A binder for this site must cover nonpolar side chains while satisfying the charged and polar groups that lie among them. The target, a putative nucleotidyltransferase from Pseudomonadota, presents a surface of helices, strands and loops on which leucines and isoleucines alternate with carboxylates and amides, and burying such polar groups without a partner is generally costly. All structures and outcomes described here are computational predictions, and none rests on a measurement of binding.

The target sequence is MTFDITTYHFYQKLIQLPFVEKIILFGSRANGTFRPKSDIDIAIFCPSADTYQWNEVLNIIEDADTLLSIDCINLNDLPSNSSLKATIEANGIVIYEKIKS

The starting design, a helical minibinder of 66 residues, is QKVSEEDKRIIVRILEEFKRNGLFAAARLLYAYFKAGKLSRVGALRAIRNLRRSVKQRRRIRRQQQ

Predicted structure:
């Protein structure tokens, strides 16, 4: 069974936010162990985002076009020694990266 | 359904309070704004949902994957 997060409206809305620099899919859907009802786990790299901007991300996720639970992690909140951060960076799939000139 | 710009500003203040002083402080602030009539019913529901997600993220970070 294929899973393509890029077809969701919530993904399309997230990549339009100018402060979002990278989105990483992680967890079971990234490593291929997911079931049809598994959560969607994403991590967002937005180093310049303030709380207002992060709340825009939360609103997009809350209104997402799926009944699946979405776990959305702000990478800026993870300590540098976090095992979760290491796992996301080592095993995650970059599904969006903003083009910089 | 839709949240006013005034409600959004209040929700952001509640999320900032959560960051600084934890869940009980944020919940007290949410209740105070709602009871004063400054936060709409739709805004309060959104605040609760966004706060729940913030709590989930903090819990996941604090437990750290082993």
């Amino acid at each position: 069974m294929t899973f393509d997060i890029t077809t969701y409206h919530f993904y399309q809305k997230l990549i339009q936010l100018p402060f979002v620099e990278k989105i990483i899919l992680f967890g079971s859907r990234a490593n291929g162990t997911f079931r049809p009802k598994s959560d969607i786990d994403i991590a967002i790299f937005c180093p310049s985002a303030d709380t207002y901007q992060w709340n825009e991300v939360l609103n997009i996720i809350e209104d997402a076009d799926t009944l699946l639970s979405i776990d959305c992690i702000n990478l800026n909140d993870l300590p540098s020694n976090s095992s979760l951060k290491a796992t996301i960076e080592a095993n995650g799939i970059v599904i969006y990266e903003k083009i910089k000139s | 359904q839709k949240v006013s710009e005034e409600d959004k500003r209040i929700i952001v203040r509640i999320l900032e309070e959560f960051k600084r002083n934890g869940l009980f402080a944020a919940a007290r602030l949410l209740y105070a704004y709602f009871k004063a009539g400054k936060l709409s019913r739709v805004g309060a529901l959104r605040a609760i949902r966004n706060l729940r997600r913030s709590v989930k993220q903090r819990r996941r970070i604090r437990r750290q994957q082993q």

The binder's first helix lies against target Thr51, Tyr52 and Asn55. Its third helix runs from target Asn59, Glu62 and Asp63, across the strand bearing Ile70 to Ile73, and on toward Leu78 and Leu84. Each mutant carries one change and is compared with the template, the best design up to that point.

The first mutant, Q57M, is strongly favored by the calculation. In the third helix of the binder, Gln57 rests on target Ile73 and hydrogen bonds to Asp77 and the backbone of Asn74. Methionine gives up these polar contacts and lies along target Asp71, Cys72 and Ile73. Elsewhere, binder Arg46 gains a hydrogen bond to the backbone of target Asn59, while binder Arg49 loses its salt bridge to Glu62. A flexible, nonpolar side chain probably suits this strand because it costs less to desolvate than an amide. This mutant becomes the template.

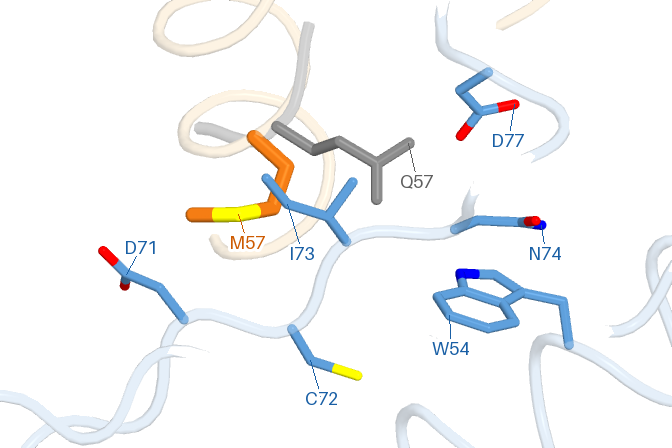
Q57M beside target Asp71, Cys72, Ile73, Asn74 and Asp77, with the old side chain in gray, the new one in orange and target residues in blue. The close-ups each come from a single predicted structure, whose polar contacts are dashed; the text follows the consensus of the predictions, so the two can differ.

K19I, in the first helix, is strongly disfavored. Binder Lys19 hydrogen bonds to target Thr51, which isoleucine only grazes, and the bond from binder Arg46 to the target backbone also disappears. A branched hydrocarbon appears to be a poor replacement for a long side chain with a polar tip.

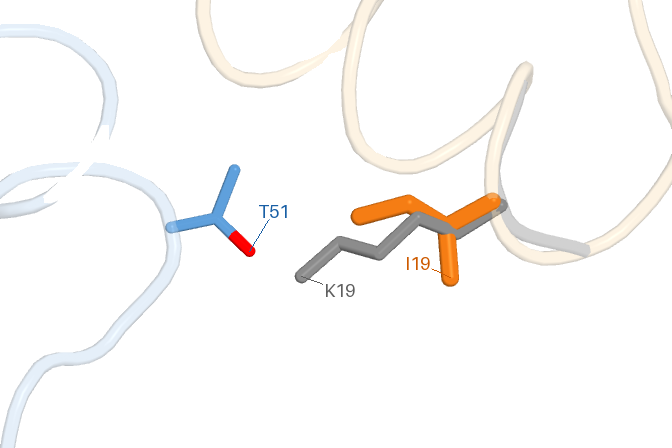
The K19I change next to target Thr51.

The calculation disfavors K19S at the same position, although by less. Serine makes no lasting contact with the target. Its hydroxyl could in principle replace the lysine's hydrogen bond to target Thr51, so the result suggests that reach matters here as well as polarity.

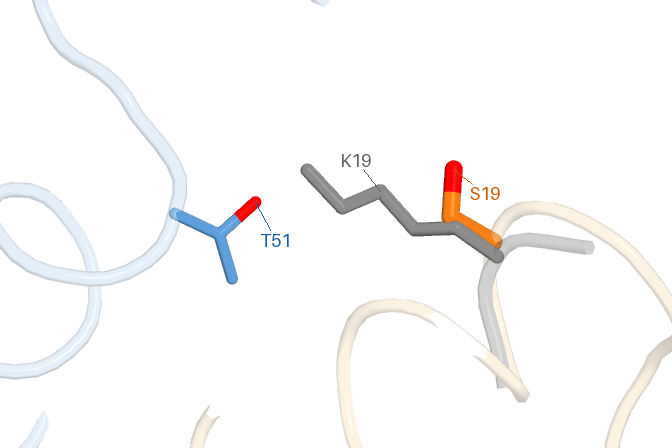
K19S, shown with Thr51 of the target.

N50S is heavily disfavored. In the template, Asn50 of the third helix hydrogen bonds to target Asn55 and Asn59 while leaning on Leu58. With serine, the binder can no longer be placed reliably on the target, so there are no new contacts to interpret. The smaller side chain plausibly falls short of the amides and also leaves the leucine uncovered.

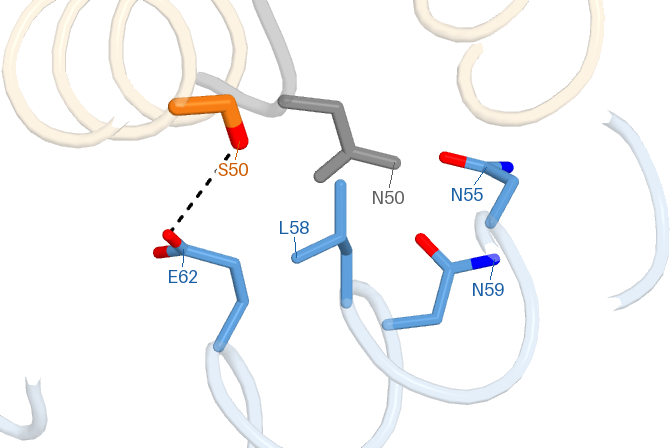
The site of N50S among target Asn55, Leu58, Asn59 and Glu62.

In a loop of the binder, K38P is strongly disfavored by the calculation. Lys38 has no persistent partner on the target, yet the mutant yields no dependable model of the complex. Interface contacts do not explain this. Proline restricts backbone geometry and may disturb the way the loop positions the helices.

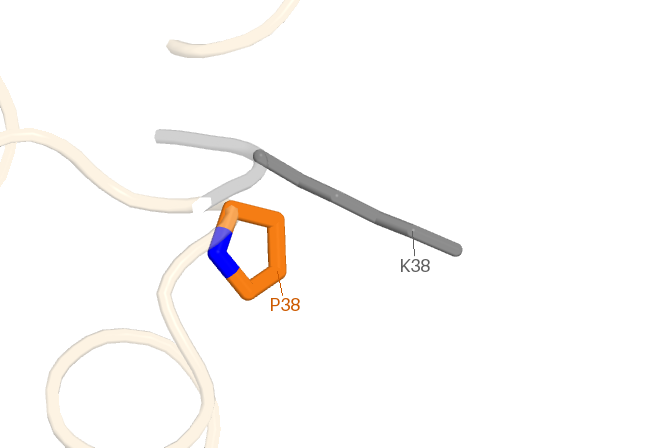
K38P in the binder, with no target residue near enough to be drawn.

The calculation also strongly disfavors R60H. From the third helix, binder Arg60 forms salt bridges with target Asp41 and Asp71 and lies against Phe26. Histidine keeps none of these interactions and merely brushes target Ile73 and Leu84, while binder Arg46 trades its backbone hydrogen bond at target Asn59 for simple packing. Being shorter and mostly neutral, histidine is presumably unable to serve the aspartates.

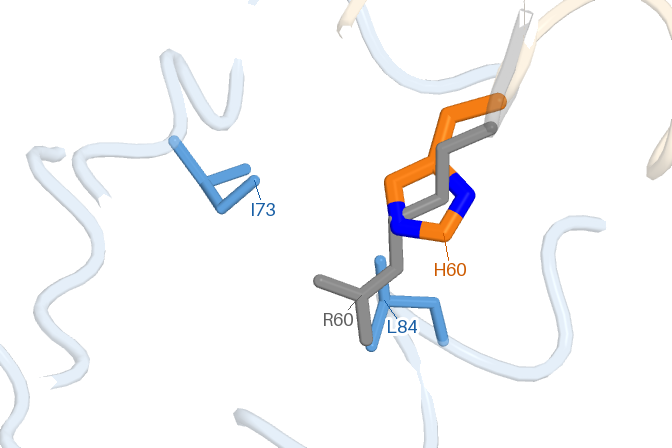
R60H near target Ile73 and Leu84, with the old binder superimposed on the new pose.

R46H, earlier in the same helix, is disfavored by a wide margin. Binder Arg46 pairs with target Asp63, rests against Glu62 and hydrogen bonds to the backbone of Asn59. The histidine mutant has no well-defined placement, which suggests that a long cation facing this acidic part of the target helps to set the binder's position.

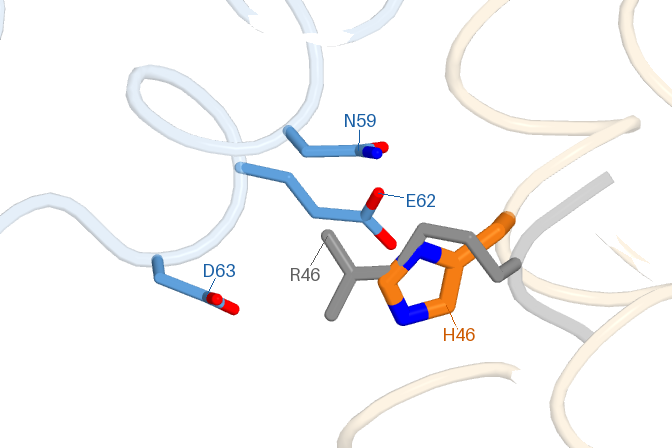
The position of R46H opposite target Asn59, Glu62 and Asp63.

The change I61N is strongly disfavored. Ile61, in the binder's third helix, sits against target Asp77 and Leu78. Asparagine retains only the leucine contact, and binder Arg46 again loses its bond to the target backbone. Since the residues are not very different in length, the likely cost is the replacement of a hydrocarbon surface by an amide that finds no partner.

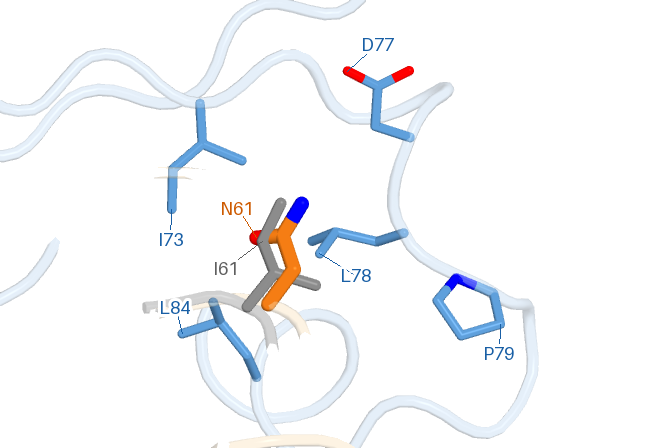
I61N with target Ile73, Asp77, Leu78, Pro79 and Leu84.

With R46F, the calculation again strongly disfavors the mutant. Phenylalanine offers a broad surface for packing, but its side chain can reproduce neither the arginine's salt bridge to target Asp63 nor its hydrogen bond to Asn59, and no trustworthy arrangement of the complex emerges. Taken with the histidine result, this implies that bulk cannot stand in for charge and reach at binder position 46.

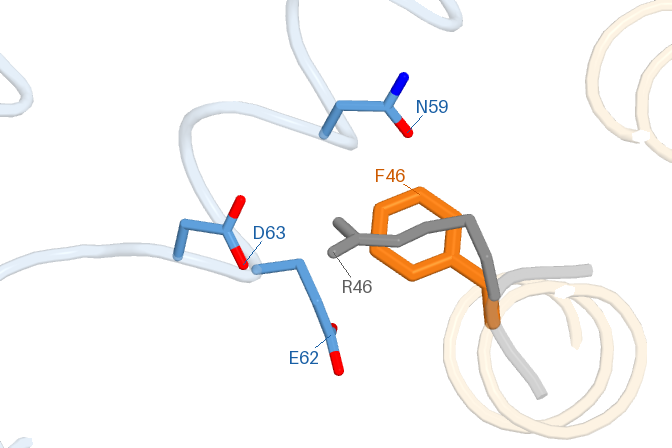
The site of R46F, with target Asn59, Glu62 and Asp63.

Q64F, near the end of the third helix, is disfavored. Glutamine and phenylalanine alike contact target Leu84 and make a backbone hydrogen bond to Ser83, so the contacts leave the difference unexplained. The larger ring adds no new interaction.

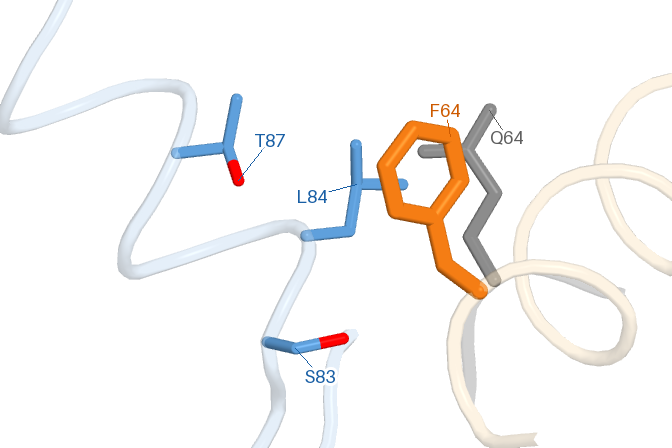
Q64F alongside target Ser83, Leu84 and Thr87.

The calculation strongly disfavors R53V. Binder Arg53 extends from the middle of the third helix over target Leu58 and Ile61, pairs with Glu62 and hydrogen bonds to the backbone of Ile70. The valine mutant cannot be positioned with any certainty. Valine is short, has no side-chain donor for the target strand and is a relatively poor helix former, any of which could contribute.

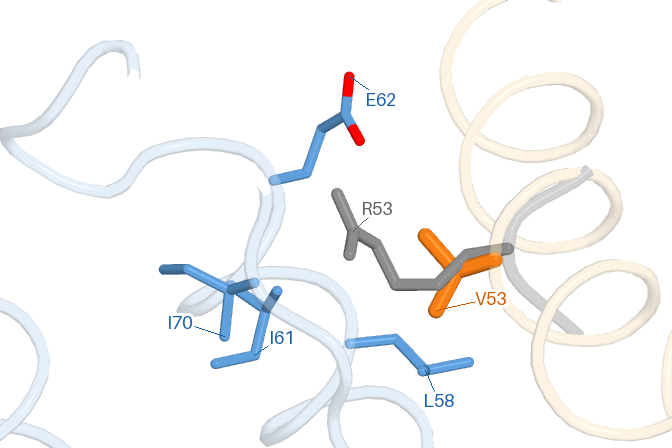
The site of R53V amid target Leu58, Ile61, Glu62 and Ile70.

R53H, at the same position, is favored by the calculation. Histidine preserves the contact with target Leu58 and the bond to the Ile70 backbone, and it adds both packing and a backbone hydrogen bond at Cys72. It relinquishes target Ile61 and Glu62, but binder Arg49 now engages Glu62 through a salt bridge and a backbone hydrogen bond. Binder Arg46 loses its bond to the target Asn59 backbone. Position 53 thus seems to need a polar group that meets the strand more than it needs a charge. The template now carries Q57M/R53H.

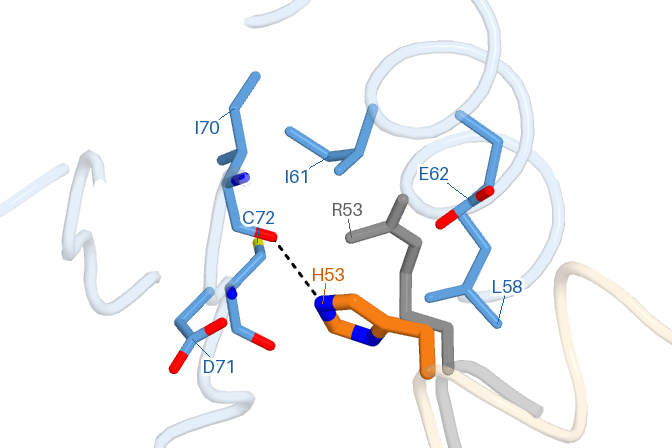
R53H with target Leu58, Ile61, Glu62, Ile70 and Cys72.

Against this template, L15Q is disfavored. Leu15 of the first helix fits against target Thr51 and Asn55, whereas glutamine makes only glancing contact with these and Leu58. Binder Arg49 loses its bonds to target Glu62, and new contacts from binder Lys56 to target Asp39 and from binder Gln65 to target Pro79 do not compensate. Nonpolar packing by the leucine probably helps to seat the first helix.

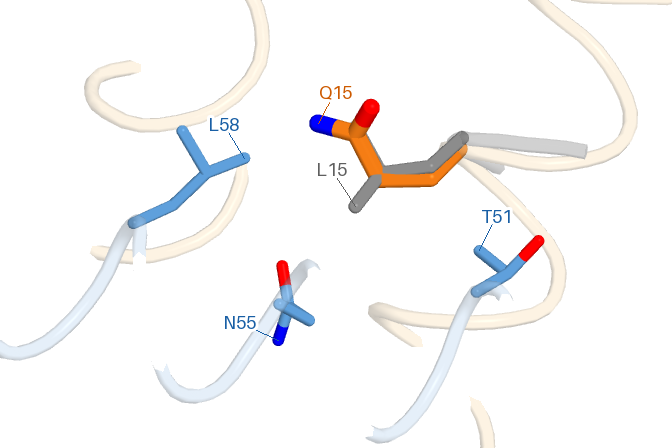
L15Q facing target Thr51, Asn55 and Leu58.

Q65I is neither favored nor disfavored. In the binder's tail, Gln65 lightly touches target Pro79, Asn81 and Ser83, and isoleucine settles onto Pro79. Binder Glu16 also gains a hydrogen bond to target Thr51, and binder Lys56 a salt bridge to Asp39. These additions at the margins apparently count for little, and the change is not retained.

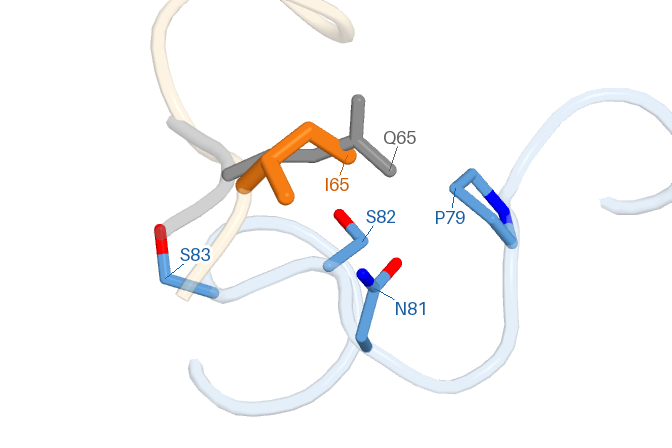
Q65I near target Pro79, Asn81, Ser82 and Ser83.

The calculation is indifferent to E16Q. Either side chain rests on target Thr51 from the binder's first helix, so this contact does not appear to depend on the negative charge. The template keeps its glutamate.

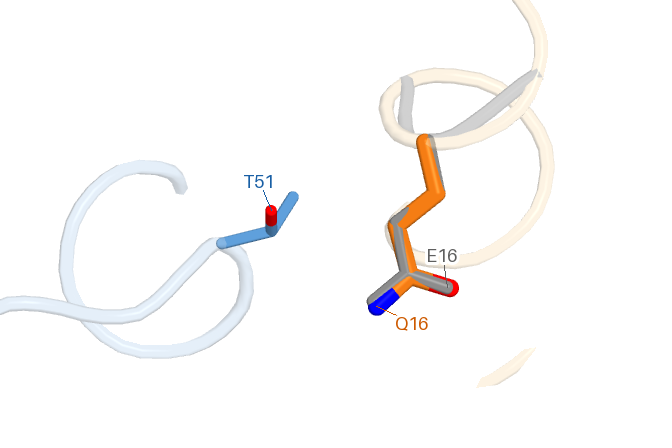
E16Q beside target Thr51.

K56R, in the third helix, also comes out about level with the template. Arginine maintains the lysine's salt bridge to target Asp71 and adds a hydrogen bond to the backbone of Ile70. Either cation seems adequate, and lysine stays.

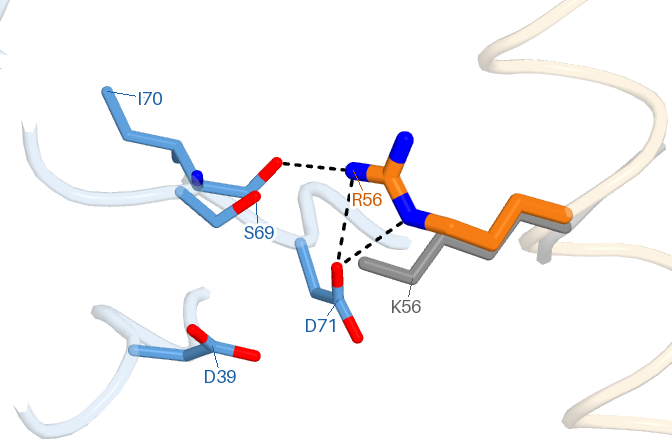
K56R with target Asp39, Ser69, Ile70 and Asp71.

The N50L mutant is disfavored. Leucine lies against target Leu58 and Glu62 but cannot make the asparagine's hydrogen bonds to Asn55 and Asn59. Other binder residues adjust: Arg46 gains contacts with target Asn59 and Glu62, and Lys56 pairs with target Asp39, while Leu15 leaves target Thr51, His53 leaves target Leu58, and Arg49 loses its backbone bond. Leucine fares better than serine, perhaps because it still fills the space, but asparagine supplies packing and polar partners together.

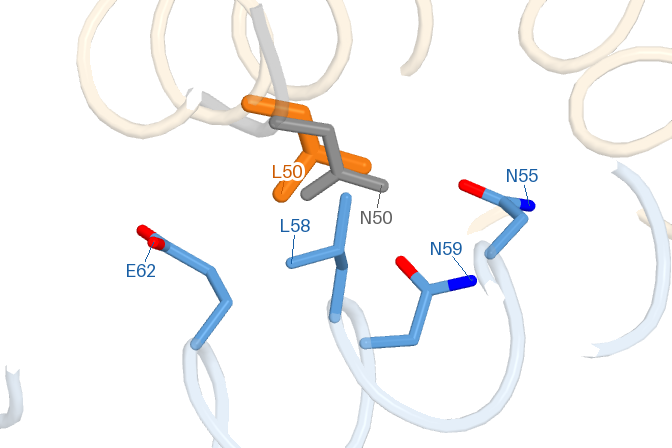
N50L among target Asn55, Leu58, Asn59 and Glu62.

K56Y is strongly disfavored by the calculation. Tyrosine touches and hydrogen bonds to target Asp71, but the salt bridge is gone. Binder Arg60 also withdraws from target Phe26 and binder Ile61 from Asp77, and binder Arg49 loses its bond to the Glu62 backbone. Given that arginine is tolerated, the loss of charge is a likely cause, possibly compounded by a rigid ring that displaces its neighbors.

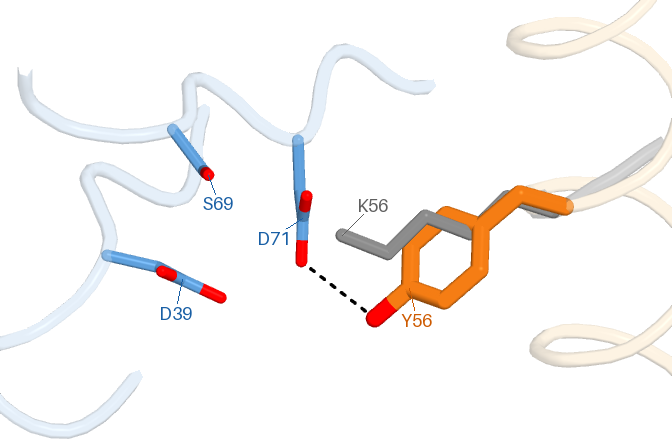
K56Y next to target Asp39, Ser69 and Asp71.

S54T makes no appreciable difference to the calculation. Serine and threonine each only skim target Leu58 from the third helix, so the added methyl group finds little to do. Binder Arg49 loses its hydrogen bond to the target Glu62 backbone without evident cost. Serine is kept.

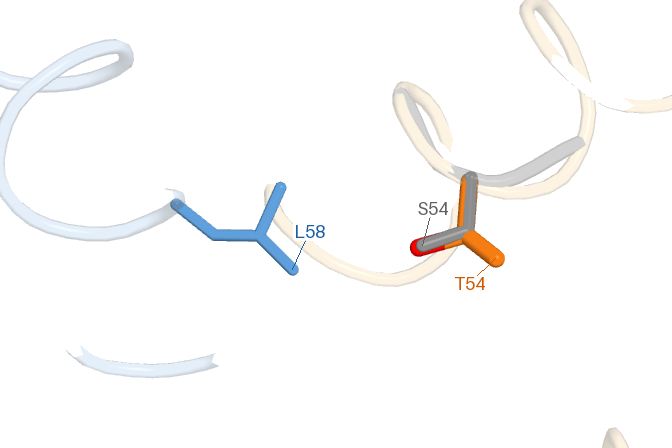
S54T beside target Leu58.

The best design overall is Q57M/R53H, which is strongly favored over the starting design and has a confidently predicted interface.

Its sequence is QKVSEEDKRIIVRILEEFKRNGLFAAARLLYAYFKAGKLSRVGALRAIRNLRHSVKMRRRIRRQQQ

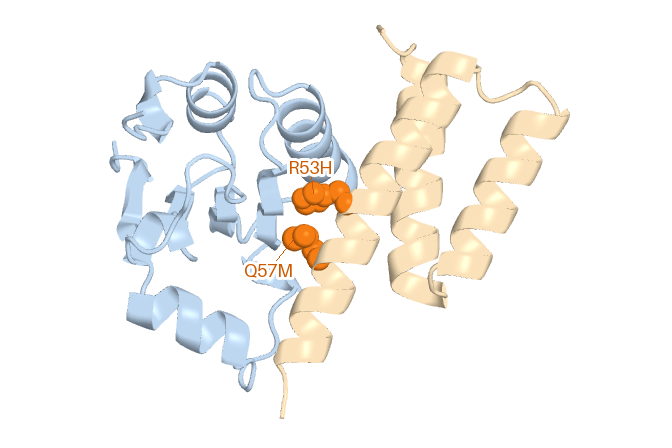
The whole final complex, with the target in pale blue, the binder in pale orange and the side chains changed by Q57M/R53H as orange spheres.

The predictions favor a binder whose third helix carries most of the interface, with uncharged residues at its center. Position 57 is best served by a flexible nonpolar chain along target Asp71 to Ile73, and position 53 by a histidine that bonds to the backbone of the same strand. Binder Asn50 matches the amides of target Asn55 and Asn59, and binder Ile61 provides a nonpolar surface for target Asp77 and Leu78. Around these, long cations should face the target's carboxylates: Arg46 toward Asp63, Arg60 toward Asp41 and Asp71, and lysine or arginine at position 56 toward Asp71. Binder Arg49 pairs with target Glu62 and Asp63 in the final model, although no mutant tests it directly. On the first helix, Leu15 and Lys19 are preferred against target Thr51, beside the untested Val12.

The same predictions argue against replacing the cations at binder positions 46, 56 and 60 with rings, placing small side chains such as serine at 19 or 50 or valine at 53, making positions 15 and 61 polar, or introducing proline at 38 or phenylalanine at 64. Positions 16, 54 and 65 tolerate the changes tried but gain nothing from them, so an added contact is not in itself a sign of better predicted binding.